A protein surface that interleaves oily side chains with lysines and glutamates poses an awkward problem: a binder has to cover the nonpolar parts without stranding the charges beside them. The site here, mostly helical with some loop and strand, is such a surface on a bacterial DUF302 domain-containing protein, and the binder is an antibody Fv. Every structure and binding outcome below is a computed prediction, with nothing measured at the bench.

Target sequence: MKYGFSKITDYSFEEAIQKVTDELKKEGFGVLTTIDVKETLKNKLNVDFKKYTILGACNPSLAHQALQAEEELGLLLPCNVIVYEKEGKSVVSVFDPMILAYIIDNPNMKAVAEEVKIKLERVLEAV

Starting Fv: VH: QVQLQQSGAELVRPGTSVKISCKASGYNFDSLVIGWVKQRPGHGLEWIGDILTSNGLTNYNEKFKGKATLTADTSSSTAYMQLSSLTSEDSAVYFCATGSLGFAYWGQGTTLTVSS VL: DIQMTQSSSSFSVSLGDRTTITCKASEDINNQLAWFQQKPGNAPRLLISGASTLQTGVPSRFSGSGSGKDYTLSITSLQTEDVATYYCQQHFTMSDTFGGGTKLEIK

Structure prediction before any mutation:
Amino acid sequence: MKYGFSKITDYSFEEAIQKVTDELKKEGFGVLTTIDVKETLKNKLNVDFKKYTILGACNPSLAHQALQAEEELGLLLPCNVIVYEKEGKSVVSVFDPMILAYIIDNPNMKAVAEEVKIKLERVLEAV
Amino acid sequence: QVQLQQSGAELVRPGTSVKISCKASGYNFDSLVIGWVKQRPGHGLEWIGDILTSNGLTNYNEKFKGKATLTADTSSSTAYMQLSSLTSEDSAVYFCATGSLGFAYWGQGTTLTVSS
Amino acid sequence: DIQMTQSSSSFSVSLGDRTTITCKASEDINNQLAWFQQKPGNAPRLLISGASTLQTGVPSRFSGSGSGKDYTLSITSLQTEDVATYYCQQHFTMSDTFGGGTKLEIK
């Protein structure tokens, strides 16, 4: 089962993070949280892991609409965007917001999910 | 450009099942929502259901629960609709369709004839 | 489920005329309405989404308007190629229900 969309890029890991962050801003998404998974696993478990970063991206207007539609939606927010290395390249992946429309039977949630999907598709296309 | 190619016409007997395919090209199949629509001769369009192809989550018109089963195979970029316990009322043209805000892309239609 | 009603099943119109087709939802659908054109033997063609957003490649003589429960499709300067059946569809809920269709015929 897939729950996101991915693009293999020619950017370095650090460049991919900067590029996706810039493209997210163009669509109204700010990065509110960042998790460096490689560093976290090394510090907590002494395990070597590939470069992998989780970005918690938020479009405040769309998040507000989503929370008005579903009060407990914060369990599934923010929209995660990840960047990781694979076979010498950087992969950017975004969460598929249409999953929320299918698991939450709420028409106002469907409308928000569709708009977020369009914006995230444009972000991924531009990276 | 997204293109949806459906399987060919079917002539079947009552009480049997049929599986109609919808192969997508020109876009990432995993990001598609594929809807299915029934049209009987001289009648309007009737929404059957849709499927989120990446994970198989489905949503059905109540009238078609138990009649239609939607599946997707991401390895072949193909969505399927199985119709069971066929009767003459299932004789129709069936379309698959997709799009972000409305069904912008449609398959060519598959004619199903249920005849004794 | 939201019911979509197109009160007229057919119209006879003259070439060059302005024509409107109406669609009524049983509930407020927040402008989440699509219009489709279908000619015999063909799949439907999306003309308008979001009540008023004209799709790429659709002639500008088509327009959509309305809000709440009441929506219209307008065709100005009717052409021979506009003879077809027109369907509305709400895309507000996950149950993408269609109206019954309105057939345009030339007088």
């Amino acid at each position: 089962m897939k729950y996101g969309f991915s693009k293999i890029t020619d950017y370095s890991f650090e460049e991919a993070i900067q590029k996706v962050t810039d493209e997210l801003k163009k669509e109204g998404f700010g990065v509110l949280t960042t998790i460096d998974v490689k560093e976290t696993l090394k510090n907590k478990l002494n395990v070597d892991f590939k470069k992998y970063t989780i970005l918690g991206a938020c479009n405040p207007s769309l998040a507000h609409q989503a929370l008005q539609a579903e009060e407990e939606l914060g369990l599934l927010l923010p929209c995660n965007v990840i960047v990781y290395e694979k076979e010498g390249k950087s992969v950017v992946s975004v969460f598929d917001p249409m999953i929320l429309a299918y698991i939450i039977d709420n028409p106002n949630m469907k409308a928000v999910a569709e708009e977020v999907k369009i914006k995230l598709e444009r972000v991924l296309e531009a990276v | 450009q997204v293109q949806l190619q459906q399987s060919g016409a079917e002539l079947v007997r009552p009480g049997t099942s049929v599986k109609i395919s919808c192969k997508a090209s020109g876009y990432n199949f995993d990001s598609l929502v594929i809807g299915w629509v029934k049209q009987r001769p001289g009648h309007g369009l009737e929404w059957i259901g849709d499927i989120l192809t990446s994970n198989g989550l489905t949503n059905y018109n109540e009238k078609f629960k138990g009649k239609a089963t939607l599946t997707a195979d991401t390895s072949s970029s193909t969505a399927y609709m199985q119709l069971s316990s066929l009767t003459s009322e299932d004789s129709a043209v069936y379309f698959c369709a997709t799009g972000s805000l409305g069904f912008a892309y449609w398959g060519q239609g598959t004619t199903l004839t249920v005849s004794s | 489920d939201i019911q979509m009603t197109q009160s007229s099943s057919s119209f006879s119109v003259s070439l060059g005329d302005r024509t409107t087709i109406t669609c009524k939802a049983s509930e407020d659908i927040n402008n989440q309405l699509a219009w489709f054109q279908q000619k015999p033997g063909n799949a439907p063609r999306l003309l308008i989404s979001g009540a008023s957003t004209l799709q790429t490649g659709v002639p500008s003589r088509f327009s959509g308007s309305g809000s709440g429960k009441d929506y219209t499709l307008s065709i100005t300067s009717l052409q021979t190629e506009d003879v077809a059946t027109y369907y509305c569809q709400q895309h507000f809920t996950m149950s993408d229900t269609f109206g019954g269709g309105t057939k345009l015929e030339i007088k």

Numbering runs sequentially along each chain. Binder residues carry VH or VL, and unprefixed residues belong to the target. Each mutant is built on, and compared with, the best design so far, called the template.

At the outset, VH L52 and L57 lie against the target's I99 and Y102, and VH D50 hydrogen-bonds to that tyrosine. Salt bridges join VH D30 to K2 and VL D96 to K110.

Mutant VH S100A has lower predicted affinity than the template. This CDR-H3 serine has no steady target contact, and the mutant cannot be placed confidently, so the contacts leave the cost of removing its hydroxyl unexplained.

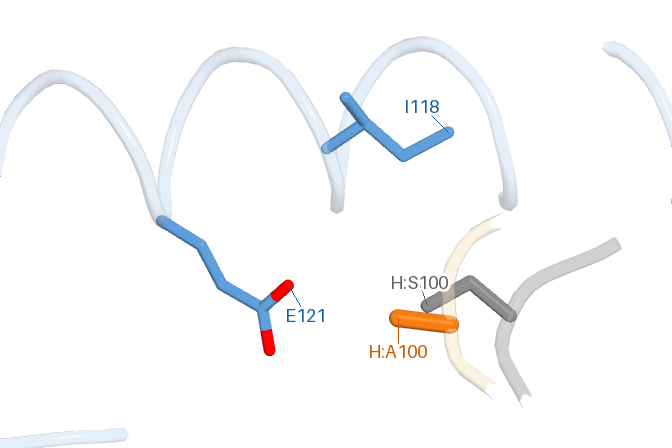
VH S100A near target I118 and E121, with the old side chain gray, the new one orange and target residues blue. Here and below, any dashes link polar atoms that lie close in one sampled model; the text follows the consensus of the predictions, so the two can differ.

With VH S31K/S100N/L101S and VL T93G, the modelled interaction is badly undermined. No reliable pose emerges. In the template, VH L101 rests on I118, and serine would offer that nonpolar side chain much less, though the other substitutions may contribute.

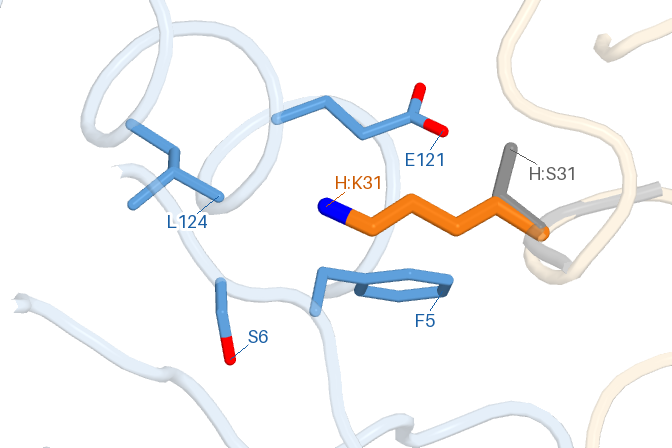
VH S31K, overlaid on the template's pose, with target F5, S6, E121 and L124.

For VH Y27F/S54P/L101F with VL F92I, predicted binding is greatly diminished. The binding mode is uncertain. VH S54 had a backbone-to-backbone hydrogen bond with K2, and proline, lacking an amide hydrogen and restricting the loop, might disturb that pairing.

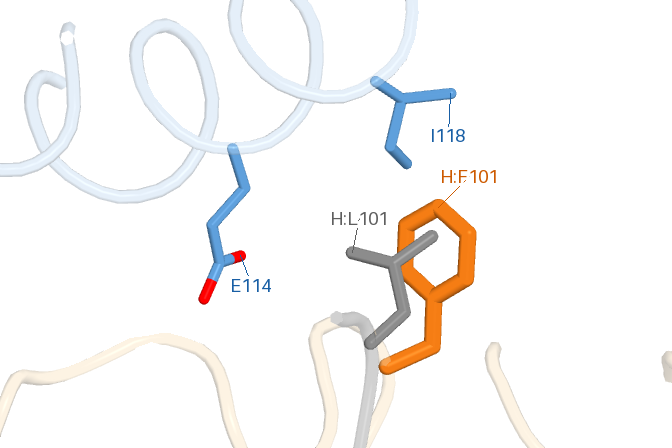
VH L101F, overlaid on the template's pose, with target E114 and I118.

The VH D30Y/S31N/D50V/I51M form is expected to grip the target less tightly. Its pose is unresolved, but it removes both the carboxylate that paired with K2 and the one that accepted a hydrogen bond from Y102.

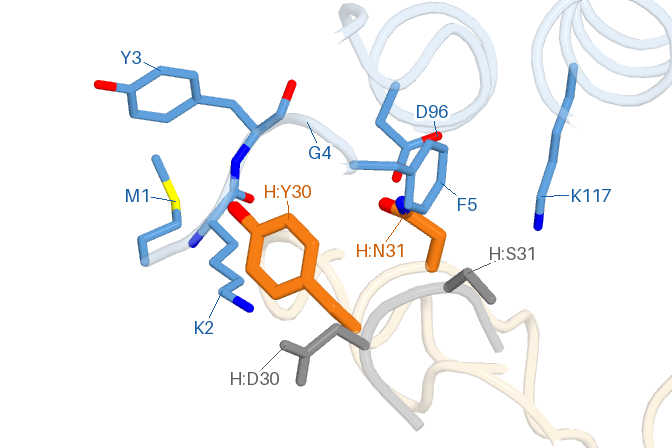
VH S31N and D30Y, overlaid on the template's pose, with target residues including K2, F5, D96 and K117.

Combining VH S31Y/S54E with VL T93V/D96G gives far lower predicted affinity. Again no dependable structure results. Glycine cannot replace the salt bridge from VL D96 to K110, which is one plausible cause among several.

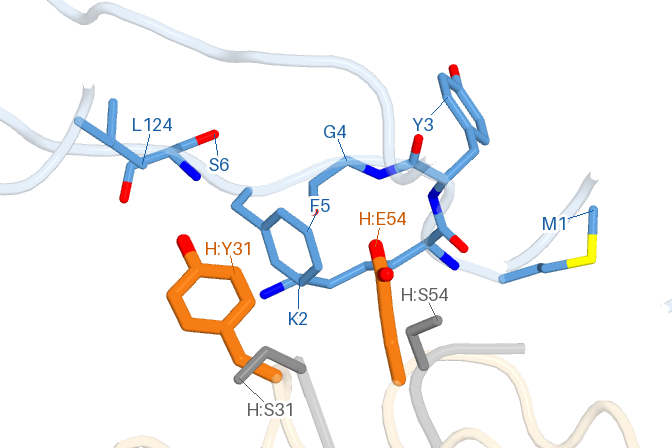
VH S54E and S31Y, overlaid on the template's pose, with target residues including K2, F5 and L124.

Through VH N55L, the modelled interaction is reinforced. The CDR-H2 asparagine touched M1 and hydrogen-bonded to the backbone of K2, whereas leucine lies against K2 and I99. It probably extends the nonpolar patch formed by VH L52 and L57, gaining more than the lost bond was worth.

This mutant becomes the template. In its model, VH Y27 also hydrogen-bonds to E121, VH S100 touches I118, and VH D30 no longer bridges to K2.

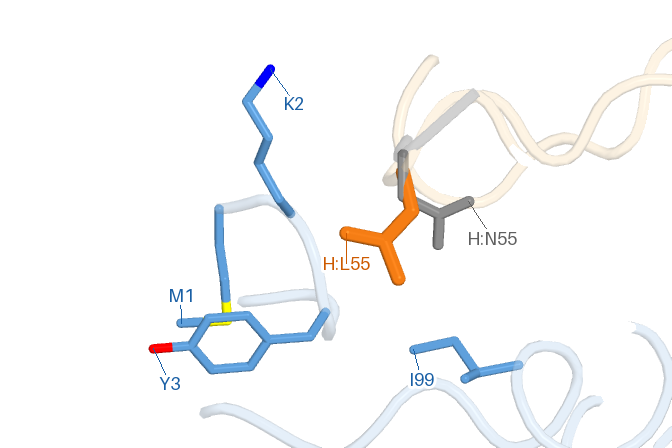
VH N55L with target M1, K2, Y3 and I99.

In mutant VH S31L/L52R/L55W with VL M94W, predicted binding falls sharply. There is no trustworthy pose to inspect. Arginine would bring charge to where VH L52 nestles among M98, I99 and Y102, and the tryptophans could crowd surfaces already in contact.

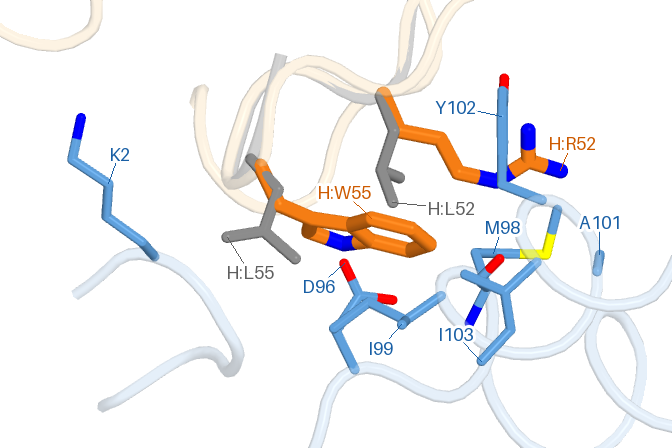
VH L55W and L52R, overlaid on the template's pose, with target residues including K2, M98, I99 and Y102.

Carrying VH I51F/S54R/T58W and VL F92I, the Fv is predicted to hold the target much less tightly. Its placement is unclear. VH I51 and T58 only grazed Y102, so aromatics there may strain the loop, while arginine would put a positive charge beside K2.

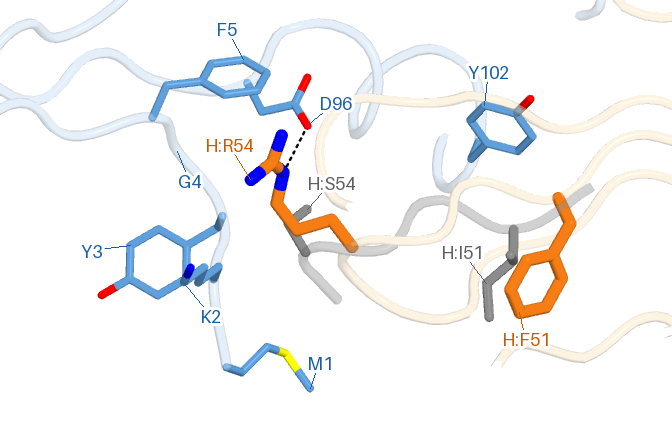
VH S54R and I51F with target residues including K2, D96 and Y102.

For VH S100Y, computed affinity is lower than the template's. The serine touched I118, but the tyrosine mutant yields no convincing pose, and the contacts offer no explanation.

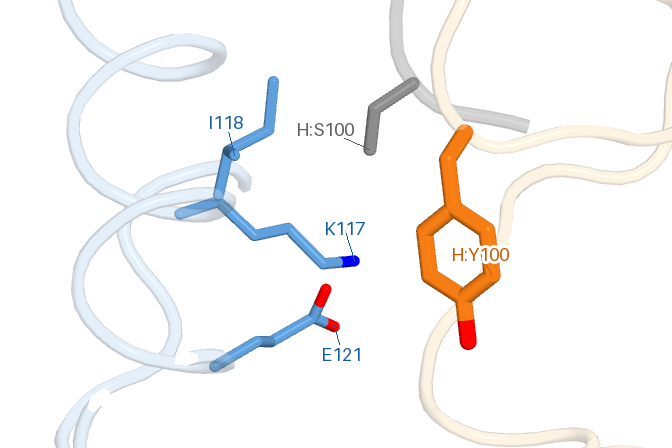
VH S100Y with target K117, I118 and E121.

Under VH Y27L/L32I/L55F and VL F92V, the predicted interaction is severely weakened. The structure is again uncertain. Leucine cannot keep the hydrogen bond from VH Y27 to E121, and phenylalanine may fit between K2 and I99 less well than VH L55 does.

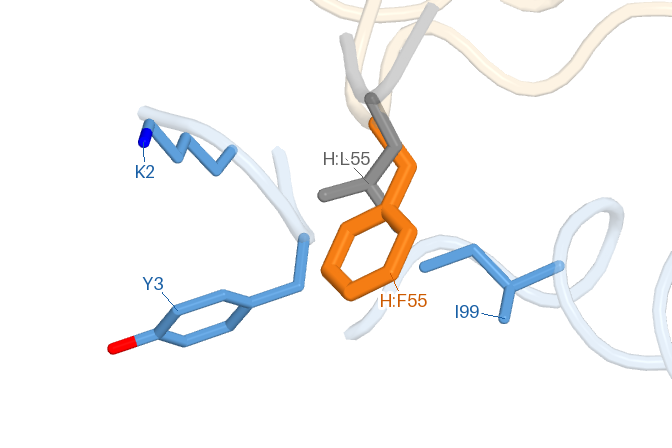
VH L55F with target K2, Y3 and I99.

Mutant VH N28T/D30E/T58V with VL F92Y shows diminished binding in the prediction. The new VH residues make no steady contact where the old ones made only glancing ones. VL Y92 merely brushes P107, N108 and K110, whereas phenylalanine sat against P107. The bond from VH Y27 to E121 also disappears, so the loss may be spread across both chains.

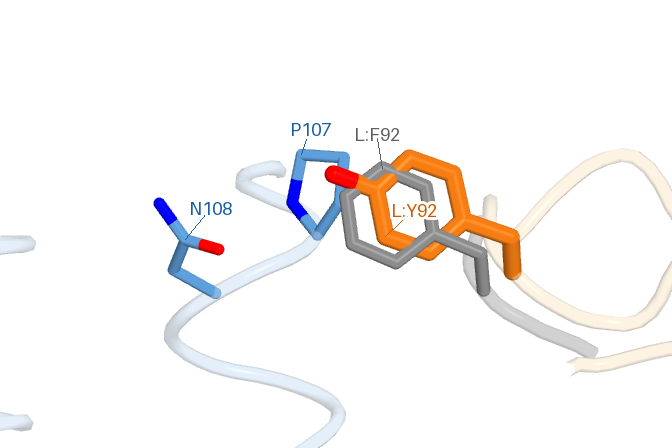
VL F92Y with target P107 and N108.

The form bearing VH S54T/S100Y and VL F92Y/T93G is predicted to grip the target far more tightly. VH Y100 reaches beyond I118 to M98, E114 and K117, and hydrogen-bonds to K117. Tyrosine suits such a spot, offering a ring to the nonpolar carbons and a hydroxyl to the charged tip. VL Y92 likewise lies on P107 and N108 and hydrogen-bonds to the latter.

VH T54 preserves the serine's contacts with K2, and VL G93 gives up P107 but keeps a backbone bond to K110. Elsewhere, VH F29 gains contact with E121 and E125, while VL M94 leaves A101 and K110 and VL H91 loses its backbone bond to K110.

VH S100Y was unfavorable alone, and VL F92Y and T93G each appeared in poorer mutants, so the benefit seems to depend on the combination. Perhaps the substitutions together let the Fv settle slightly differently. All four are carried into the new template.

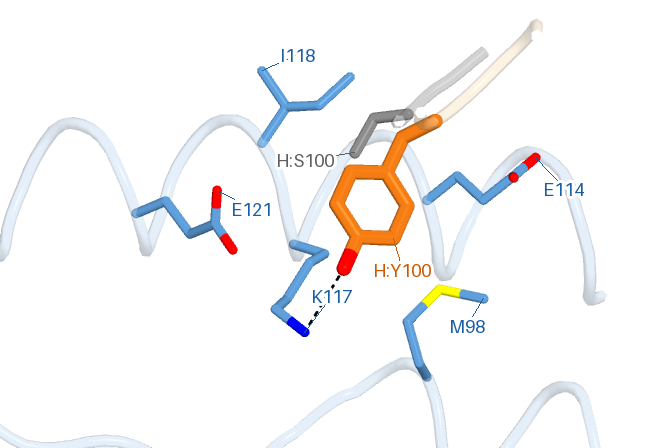
VH S100Y with target M98, E114, K117, I118 and E121.

Variant VH D50T/N59S/Y100F with VL S95E has much lower predicted affinity. VH F100 covers the same residues as tyrosine but cannot hydrogen-bond to K117. VH T50 and S59 scarcely reach Y102, forfeiting a hydrogen bond and a packing contact respectively, and the bond from VL H91 to E114 goes too. These polar links probably matter collectively.

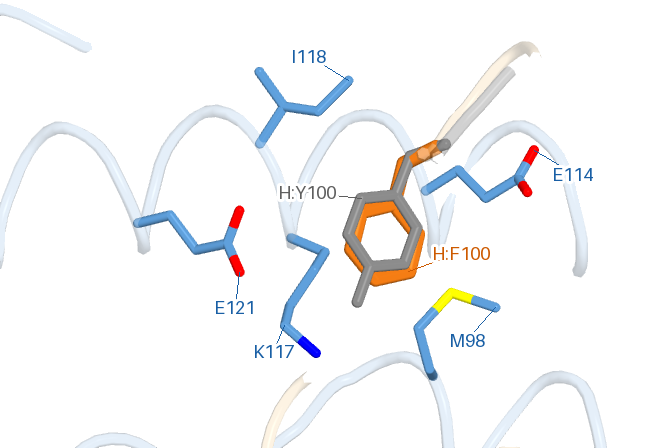
VH Y100F with target M98, E114, K117, I118 and E121.

With VL Q32R/H91D/Y92W/G93S, the computed interaction is heavily undermined. VL R32 gains a salt bridge to E114, but VL D91 sets a negative charge beside that same glutamate, where histidine had made a hydrogen bond. VL W92 loses P107 and the bond to N108, and VH L101 loses its backbone bond to E114. The new ion pair apparently cannot repay these losses.

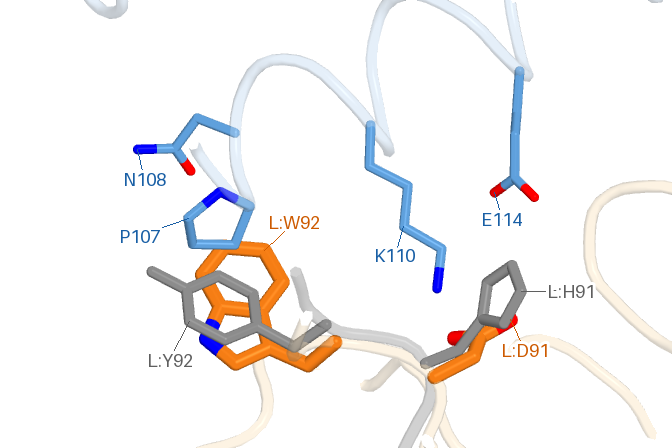
VL Y92W and H91D with target P107, N108, K110 and E114.

Mutant VH G99K shows a large drop in predicted binding. The glycine only skims E114, and although lysine might seem a natural partner, no confident complex forms. CDR-H3 may need the small size or backbone freedom of glycine here.

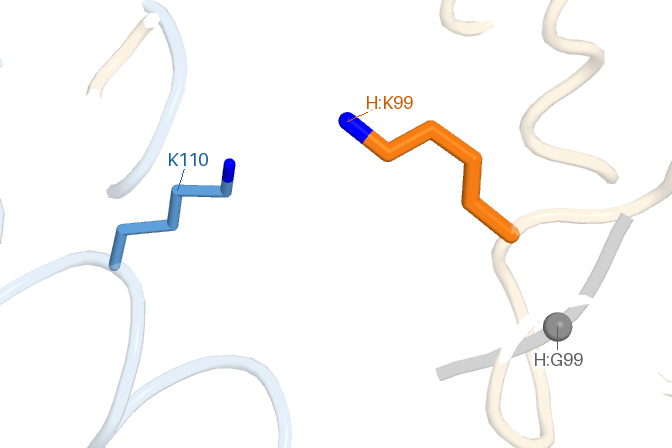
VH G99K with target K110.

The VH F29L/S31H plus VL S95G/D96Y form is expected to hold the target far more loosely. VH F29 spanned F5, S6, E121, L124 and E125, whereas leucine makes no steady contact, and VH Y27 comes away from E121. VH H31 finds G4 and F5 but loses the serine's bond to D96. VL Y96 bonds to E114 at the price of the K110 salt bridge. The lost ring and ion pair are likely contributors.

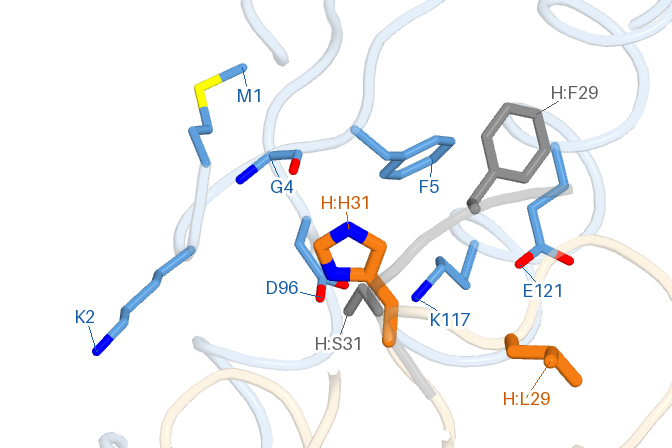
VH S31H and F29L with target residues including G4, F5, D96, K117 and E121.

For VH Y27N/T54S/L101E with VL D96S, predicted affinity is far below the template's. VH E101 brings its charge close to E115, where leucine had covered A111, E114 and I118. VH N27 loses E121, VH S54 lacks the bond to K2 in this model, and VL S96 hardly touches K110. Repulsion and lost polar pairings probably add up.

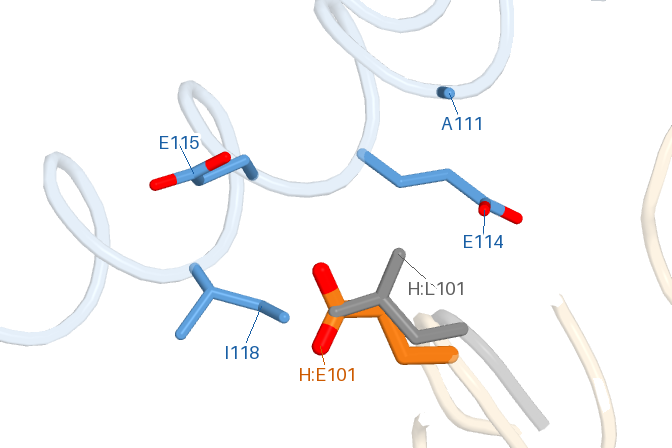
VH L101E with target A111, E114, E115 and I118.

The best design overall carries VH S54T/N55L/S100Y and VL F92Y/T93G. It has a confidently modelled interface and is predicted to bind far better than the starting Fv.

Final Fv: VH: QVQLQQSGAELVRPGTSVKISCKASGYNFDSLVIGWVKQRPGHGLEWIGDILTTLGLTNYNEKFKGKATLTADTSSSTAYMQLSSLTSEDSAVYFCATGYLGFAYWGQGTTLTVSS VL: DIQMTQSSSSFSVSLGDRTTITCKASEDINNQLAWFQQKPGNAPRLLISGASTLQTGVPSRFSGSGSGKDYTLSITSLQTEDVATYYCQQHYGMSDTFGGGTKLEIK

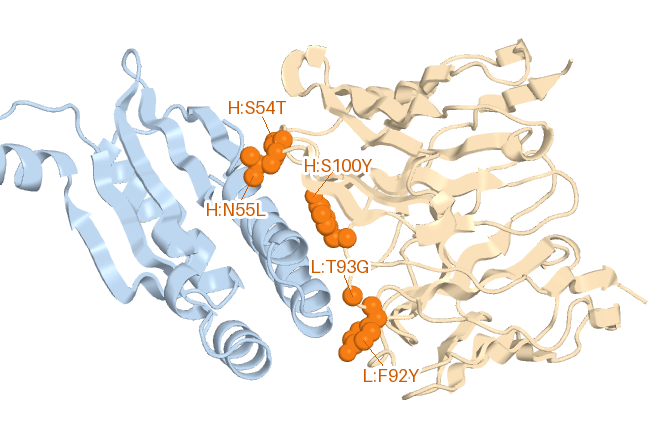
The final complex, with the target pale blue, the binder pale orange and the side chains that differ from the start as orange spheres.

The predictions favor nonpolar cover for this target's oily patches, edged with well-placed polar groups. That means leucines at VH 52, 55 and 57 over the region around I99 and Y102, leucine at VH 101 against I118, and phenylalanine at VH 29 across F5 and L124. Tyrosines suit the mixed spots: VH 27 at E121, VH 100 at K117 and VL 92 at N108, the last two in company with VH T54 and VL G93. The favored polar partners are aspartate at VH 50 for Y102, aspartate at VL 96 for K110, histidine at VL 91 for E114, and small hydroxyl side chains at VH 31 and 54.

The models argue against acids beside E114 or E115, lysine at VH 99, and large charged or aromatic additions to CDR-H2. Most of these preferences are inferred from grouped substitutions, so they describe a set of side chains predicted to work together more securely than the worth of any one.